The target is the addiction module toxin RelE from Bosea.

Target sequence: MGDVYKFKPFARYARKAGISDAMLCRAAQEIEAGRVDADLGGGVVKQRVARDGEGRSGGFRTIVLFRVGTSLFFIRGFARNERDNITAVELTLLKQASAVTLSLPPAAIQKAIAAGEIIEIDCGVRS

Starting nanobody, numbered sequentially along the chain: EVQLVESGGGLVQAGGSLRLSCVASGISISMNFMAWYRQPPGNERDWVATIFLSGTQYADSVKGRFTVSRDNAKNTLYLQMNSLEPEDTATYYCWDLMDDIWGQGTLVTVSS

Every structure and effect on binding here is a computer prediction, not a measurement.

What does L53V/L97T/M98L do to the binder? Its Leu53, in CDR2, touches the target's Leu104. In CDR3, Leu97 meets the target's Leu94, and Met98 lies against Phe7, Pro9 and Ile75.

Prediction: The combination is predicted to be deleterious, and the starting design remains the running best. No reliable binding pose emerges. Shortening three hydrophobic side chains at once may remove too much contact, though none can be singled out.

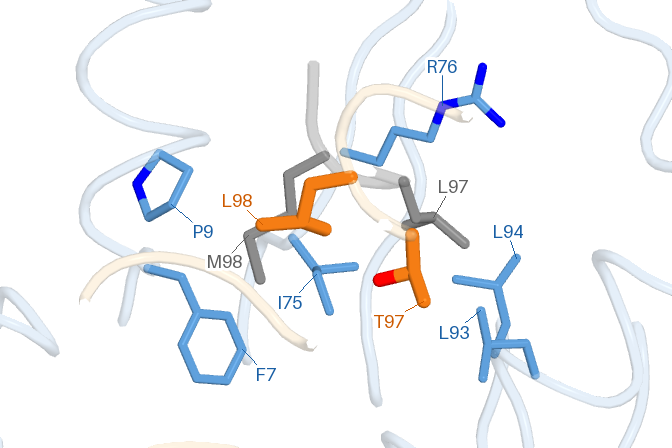
M98L and L97T near the target's Phe7, Pro9, Ile75 and Leu94, with old side chains in gray, new ones in orange and target residues in blue. In every panel, a dashed line is a polar contact in that particular model; only those that persist from model to model count as bonds in the text.

What about M98D, which puts a short acid where methionine meets the target's Phe7, Pro9 and Ile75?

Prediction: This step is predicted to be neutral, so Met98 stays. Aspartate keeps only the Pro9 contact. Perhaps its charge suits a neighborhood containing the target's Arg12 and Arg76, offsetting the lost packing.

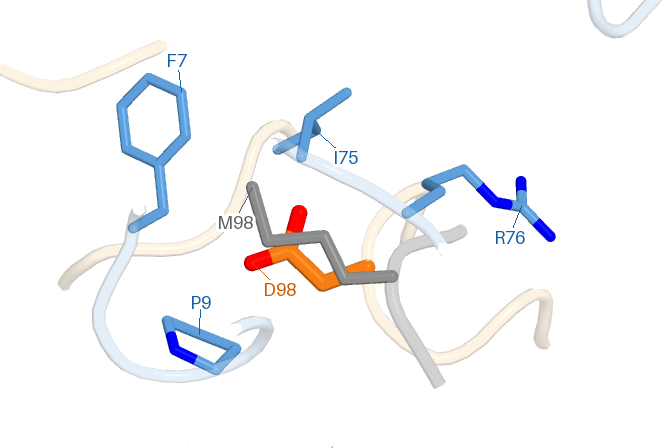
M98D beside the target's Phe7, Pro9, Ile75 and Arg76.

How does F33M fare in CDR1, where the binder's Phe33 rests on Leu93 and Ala97 of a target helix?

Prediction: It is predicted to be beneficial and becomes the running best. Met33 keeps both contacts and adds the target's Leu94, although the binder's Tyr37 loses touch with Leu93. A flexible chain probably fits between these helix residues better than a rigid ring.

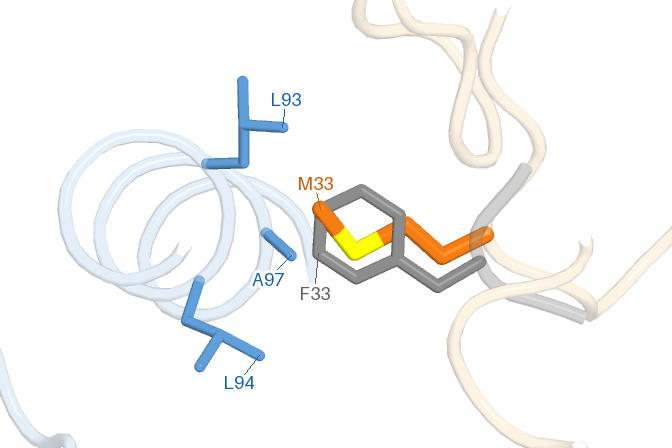
F33M against the target's Leu93, Leu94 and Ala97.

What happens when D99N removes a charge from CDR3? Asp99 touches the target's Pro9 and forms a salt bridge with Arg12.

Prediction: The replacement is predicted to be deleterious. Asparagine only grazes those two residues. It likely gives up the electrostatic attraction without offering enough surface to compensate.

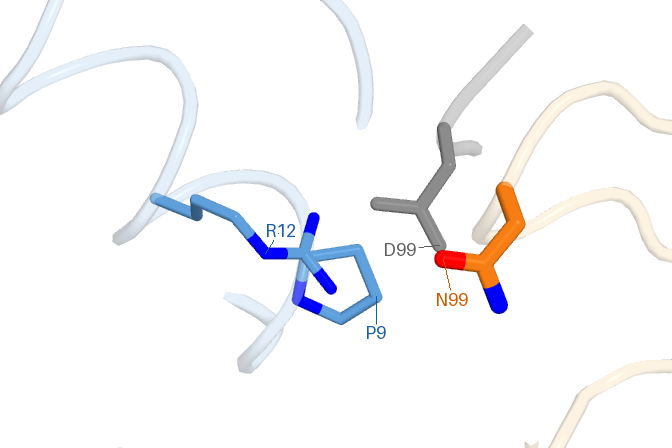
D99N with the target's Pro9 and Arg12.

What comes of I27E/F52I/L53Y? Ile27, in CDR1, brushes the target's Arg12. In CDR2, Phe52 contacts the target's Phe7, Ala97 and Val100, while Leu53 now touches Val100 as well as Leu104.

Prediction: Together they are predicted to be deleterious. The binder shifts, and Glu27 forms salt bridges with the target's Arg15 and Lys16. However, Ile52 loses Phe7, and Tyr53 moves onto it, leaving Val100 and Leu104. The new charge pairs may not repay the disturbed hydrophobic fit.

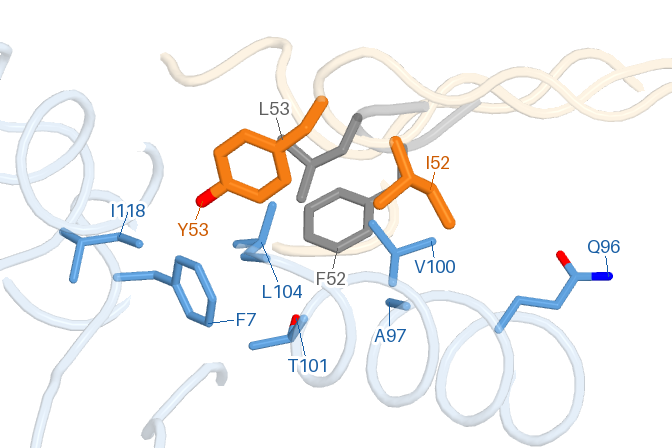
F52I and L53Y among the target's Phe7, Gln96, Ala97, Val100 and Leu104.

Does S54G matter, given that this CDR2 serine only skims the target's Val100?

Prediction: It is predicted to be strongly deleterious. Glycine makes no lasting contact, and the binder's Met33, Leu53 and Met98 lose the target's Leu93, Val100 and Ile75, respectively. Serine's own contact cannot explain so much; glycine may loosen the loop.

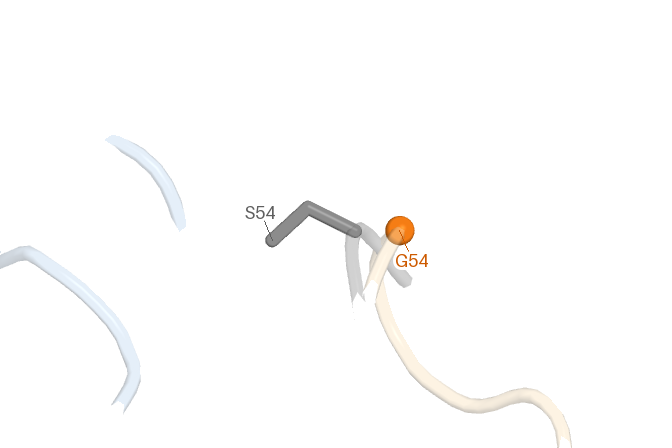
S54G with the old binder laid onto the new pose, and no target residue close enough to draw.

How is a positive charge received when M98R replaces the methionine lying on the target's Phe7, Pro9 and Ile75?

Prediction: This step is predicted to be strongly deleterious. Arginine retains only Pro9, and the binder moves, pulling its framework Trp47 off the target's Val89 and Leu93. Aspartate lost the same local packing without penalty, so arginine's bulk or its charge near the target's arginines is the likelier problem.

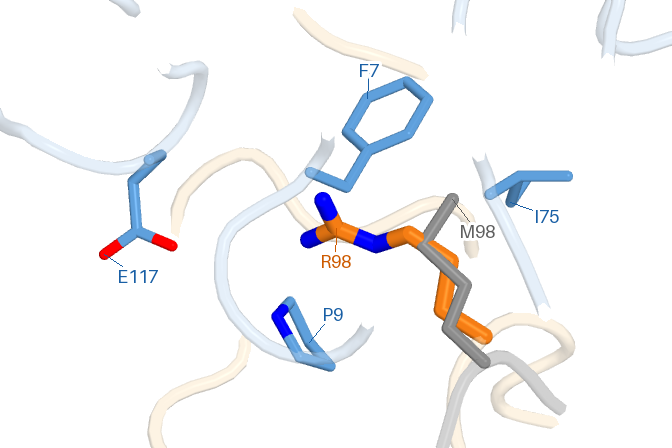
M98R near the target's Phe7, Pro9, Ile75 and Glu117.

What if F52T swaps the ring that meets the target's Phe7, Ala97 and Val100 for a small polar side chain?

Prediction: The effect is predicted to be strongly deleterious, leaving no dependable pose. Threonine is probably too short to span this hydrophobic patch, which suggests that the ring anchors CDR2.

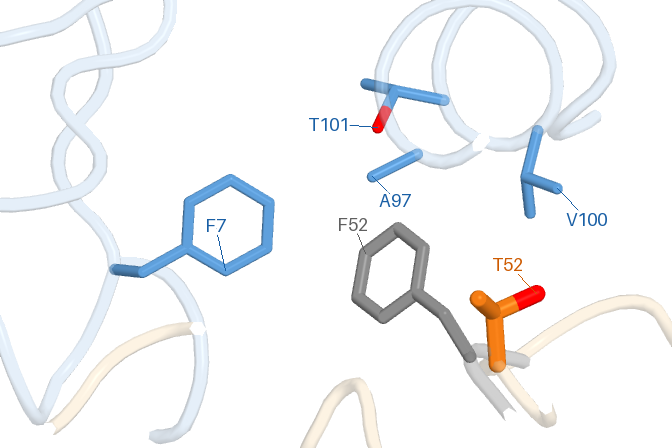
F52T with the target's Phe7, Ala97, Val100 and Thr101.

What does Q57K change in CDR2, where the binder's Gln57 lies against the target's Gln96?

Prediction: Lysine is predicted to be deleterious. It still touches Gln96, so the contacts offer no clear explanation. An uncharged amide may simply be the better partner for another amide.

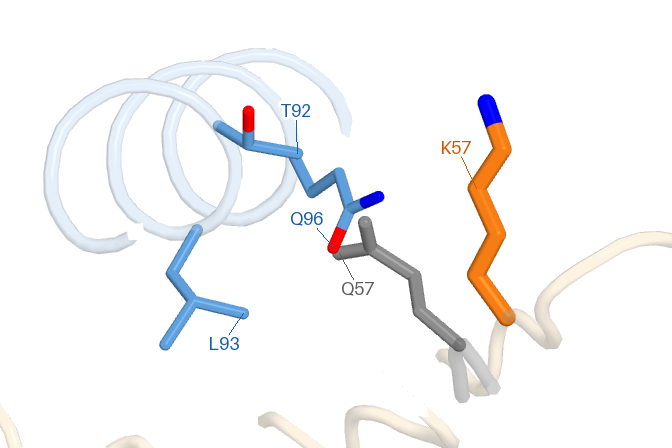
Q57K beside the target's Thr92, Leu93 and Gln96.

And M31K? In the running best, this CDR1 methionine contacts the target's Ala112, Glu117 and Ile118.

Prediction: This lysine is also predicted to be deleterious. It touches only Glu117, without forming a salt bridge, and the binder shifts. Despite the nearby acid, the site seems to prefer a side chain that can cover its nonpolar surface.

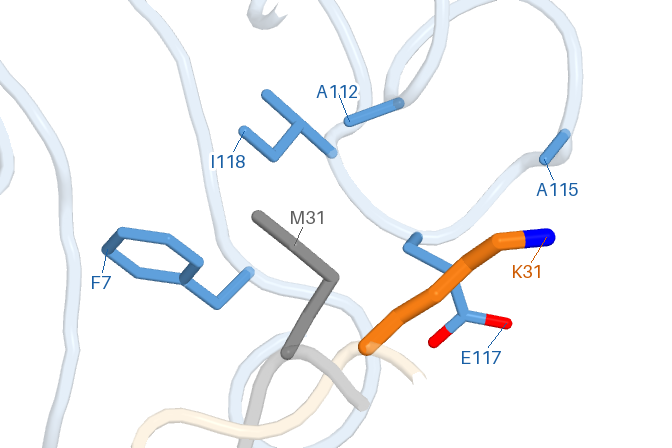
M31K near the target's Phe7, Ala112, Glu117 and Ile118.

How does D100Y play out in CDR3? Asp100 forms a salt bridge with the target's Arg76 but also sits near its similarly charged Glu82.

Prediction: The step is predicted to be deleterious. Tyrosine still leans on Arg76, but the bridge is gone and the pose changes, taking the binder's Met33 off the target's Leu93 and Leu94. The attraction to Arg76 apparently outweighs any repulsion from Glu82.

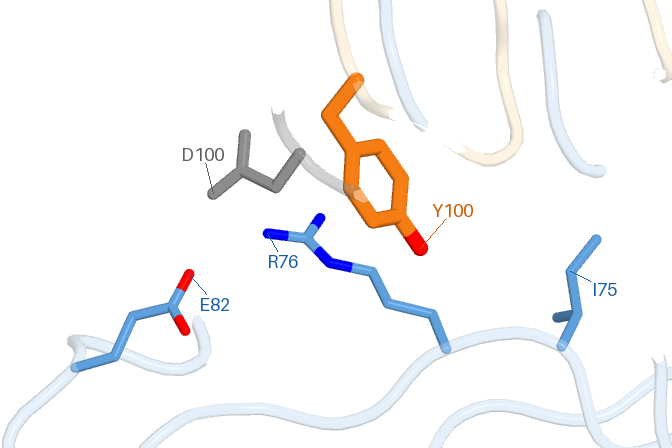
D100Y with the target's Ile75, Arg76 and Glu82.

What follows when F52Y adds a hydroxyl to the ring resting on the target's Phe7, Ala97 and Val100?

Prediction: The replacement is predicted to be beneficial and joins Met33 in the running best. Tyrosine preserves all three contacts and hydrogen-bonds to the target's Thr101. The gain likely comes from reaching a polar partner without sacrificing packing.

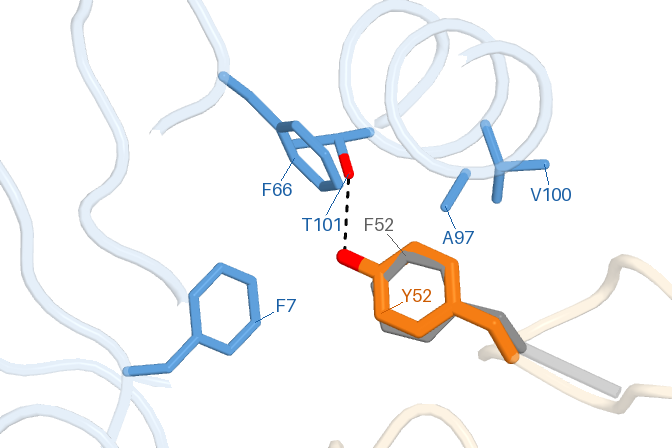
F52Y among the target's Phe7, Phe66, Ala97, Val100 and Thr101.

What is the effect of I27M/G55M/L97W, one replacement in each CDR? Ile27 now rests on the target's Arg12, Gly55 hardly reaches Val100, and Leu97 touches Leu94.

Prediction: The trio is predicted to be beneficial, and all three enter the running best. Trp97 keeps the target's Leu94, adds Val64, Ile75 and Arg76, and makes a backbone hydrogen bond to Arg76. Met55 settles on the target's Gln96 and Ala97, while Met27 only grazes Arg12 and Met33 loses Ala97. Broader packing is a plausible cause, but the credit cannot be divided.

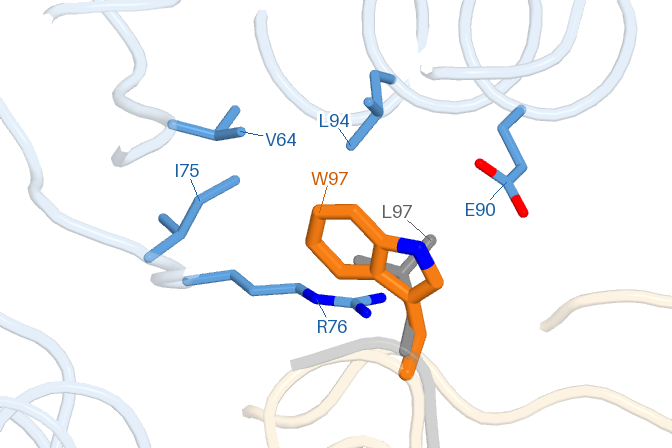
L97W beside the target's Val64, Ile75, Arg76 and Leu94.

How does the binder respond to S28D/Y52E/D99E? Its CDR1 Ser28 hydrogen-bonds to the target's Glu117. Tyr52 covers Phe7, Ala97 and Val100 and bonds to Thr101, while Asp99 touches Pro9 and pairs with Arg12.

Prediction: This set is predicted to be strongly deleterious, and no trustworthy pose is found. Asp28 could repel the target's Glu117, and Glu52 would bring charge into a hydrophobic patch, but neither is tested alone.

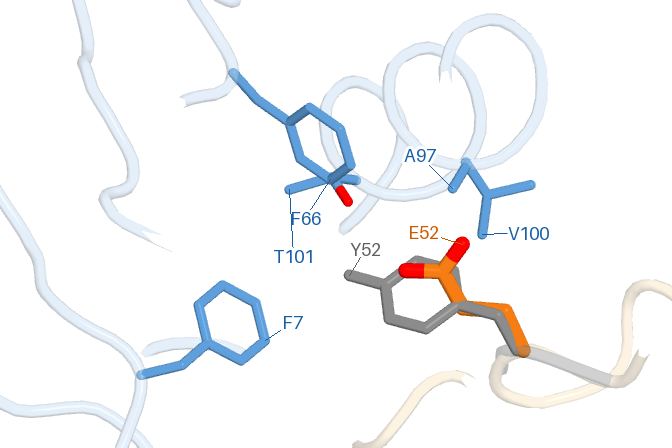
Y52E laid onto the earlier design's pose, near the target's Phe7, Ala97, Val100 and Thr101.

Does branching matter in L53I, where the binder's leucine touches the target's Val100 and Leu104?

Prediction: The swap is predicted to be neutral, and Leu53 stays. Isoleucine makes the same contacts, suggesting that either shape of this medium-sized hydrophobic side chain fits.

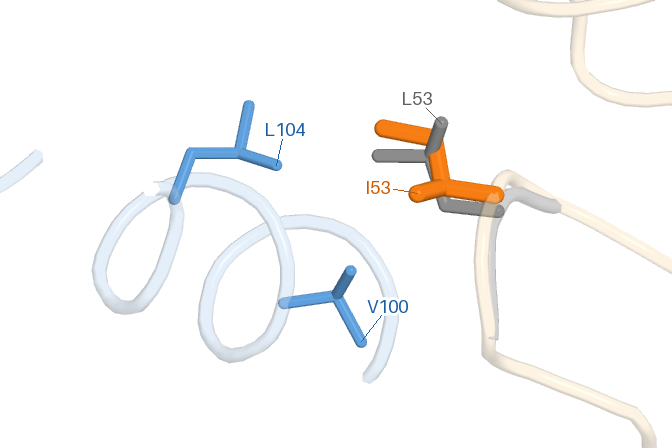
L53I against the target's Val100 and Leu104.

What does M33N/S54F/W97F bring? Met33 sits on the target's Leu93 and Leu94, Ser54 skims Val100, and Trp97 spans Val64, Ile75, Arg76 and Leu94.

Prediction: In combination they are predicted to be deleterious. Phe54 gains a firmer contact with the target's Val100, but Asn33 scarcely reaches the helix, and Phe97 loses Val64, Ile75 and the backbone hydrogen bond. Thinner packing at both positions probably outweighs the gain.

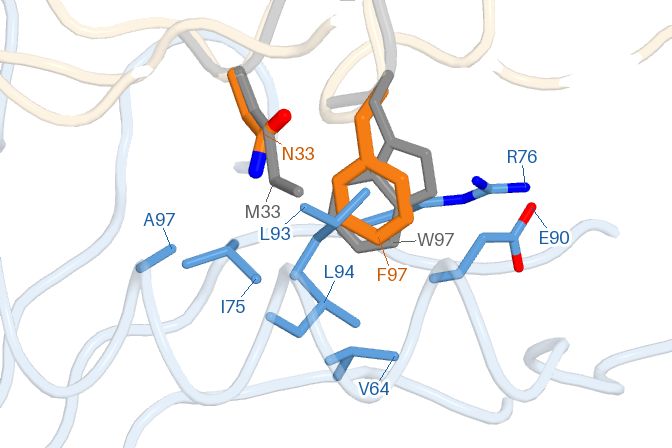
W97F and M33N with the target's Val64, Ile75, Arg76, Leu93 and Leu94.

What about Y52D alone, replacing the tyrosine that contacts the target's Phe7, Ala97, Val100 and Thr101?

Prediction: Aspartate is predicted to be strongly deleterious. It makes only glancing contact with the target's Leu93, Leu94 and Ala97, and the binder's Leu53 lets go of Leu104. As with threonine, a short polar group seems unable to stand in for the ring.

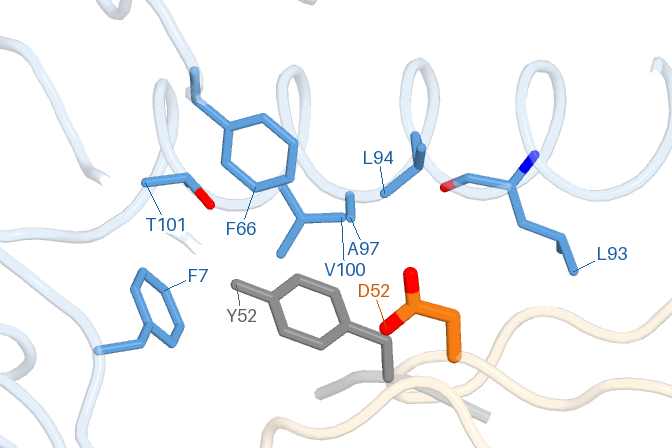
Y52D near the target's Phe7, Leu93, Leu94, Ala97 and Val100.

Where does M31Y/N32D/D99Y lead? Met31 now touches the target's Phe7, Ala112, Glu117 and Ile118. Its CDR1 neighbor Asn32 brushes the target's Pro9, and Asp99 contacts Pro9 and bridges to Arg12.

Prediction: Overall the step is predicted to be neutral and is not carried forward. Tyr31 keeps every partner except Ile118, and Asp32 still only brushes Pro9. Tyr99 loses the salt bridge but lies against Pro9 and Arg12. Its ring may supply surface that asparagine could not, though the other replacements could be compensating.

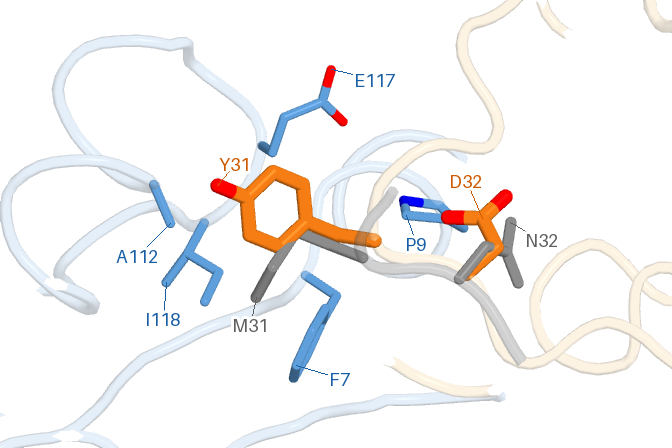
M31Y and N32D beside the target's Phe7, Pro9, Ala112, Glu117 and Ile118.

How does Y52F/M55F/M98D compare? Tyr52 covers the target's Phe7, Ala97 and Val100 and bonds to Thr101, Met55 rests on Gln96 and Ala97, and Met98 now touches Phe7 and Pro9.

Prediction: These replacements are predicted to be neutral together, leaving the running best unchanged. Phe52 gives up the target's Thr101 and Val100 but reaches Leu93 and Leu94. Phe55 adds Val100, and Asp98 trades Phe7 for a backbone hydrogen bond to Arg76. Gains and losses appear to cancel.

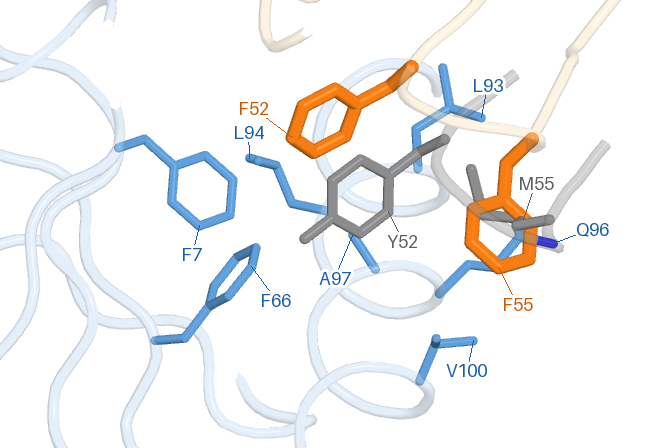
Y52F and M55F among the target's Phe7, Leu93, Leu94, Gln96, Ala97 and Val100.

The best design overall carries I27M/F33M/F52Y/G55M/L97W. It has a confidently modelled interface and is predicted to bind far better than the starting nanobody.

Final sequence: EVQLVESGGGLVQAGGSLRLSCVASGMSISMNMMAWYRQPPGNERDWVATIYLSMTQYADSVKGRFTVSRDNAKNTLYLQMNSLEPEDTATYYCWDWMDDIWGQGTLVTVSS

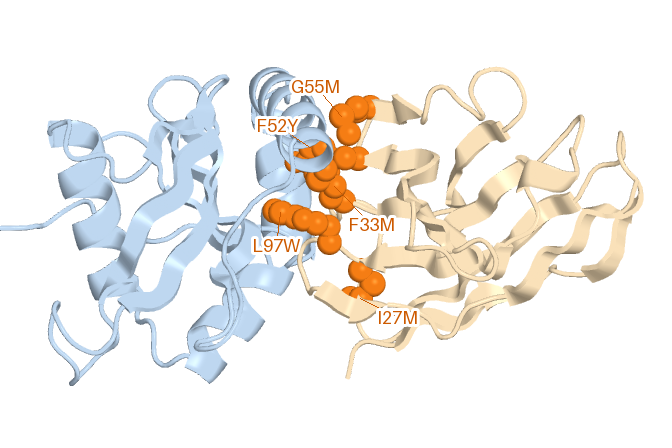
The final complex, with the target in pale blue, the binder in pale orange and side chains that differ from the start as orange spheres.

For this target, the predictions favor broad hydrophobic coverage of the helix running from Val89 to Thr101 and the strands beside it. Binder position 52 needs an aromatic ring against the target's Phe7, Ala97 and Val100, preferably tyrosine to reach Thr101. Methionine at 33 suits the target's Leu93 and Leu94, and leucine or isoleucine at 53 suits Val100 and Leu104. A large uncharged side chain fits at 31. Trp97 and Met55 extend the coverage, although their predicted benefit appears only jointly with Met27.

Around that core, the predictions favor Asp100 facing the target's Arg76, Gln57 beside Gln96, and Asp99 facing Arg12, where tyrosine may also be tolerated. Position 98 accepts methionine or aspartate. They argue against small polar or acidic residues at 52, glycine at 54, asparagine at 99, and the positive charges tried at 31, 57 and 98.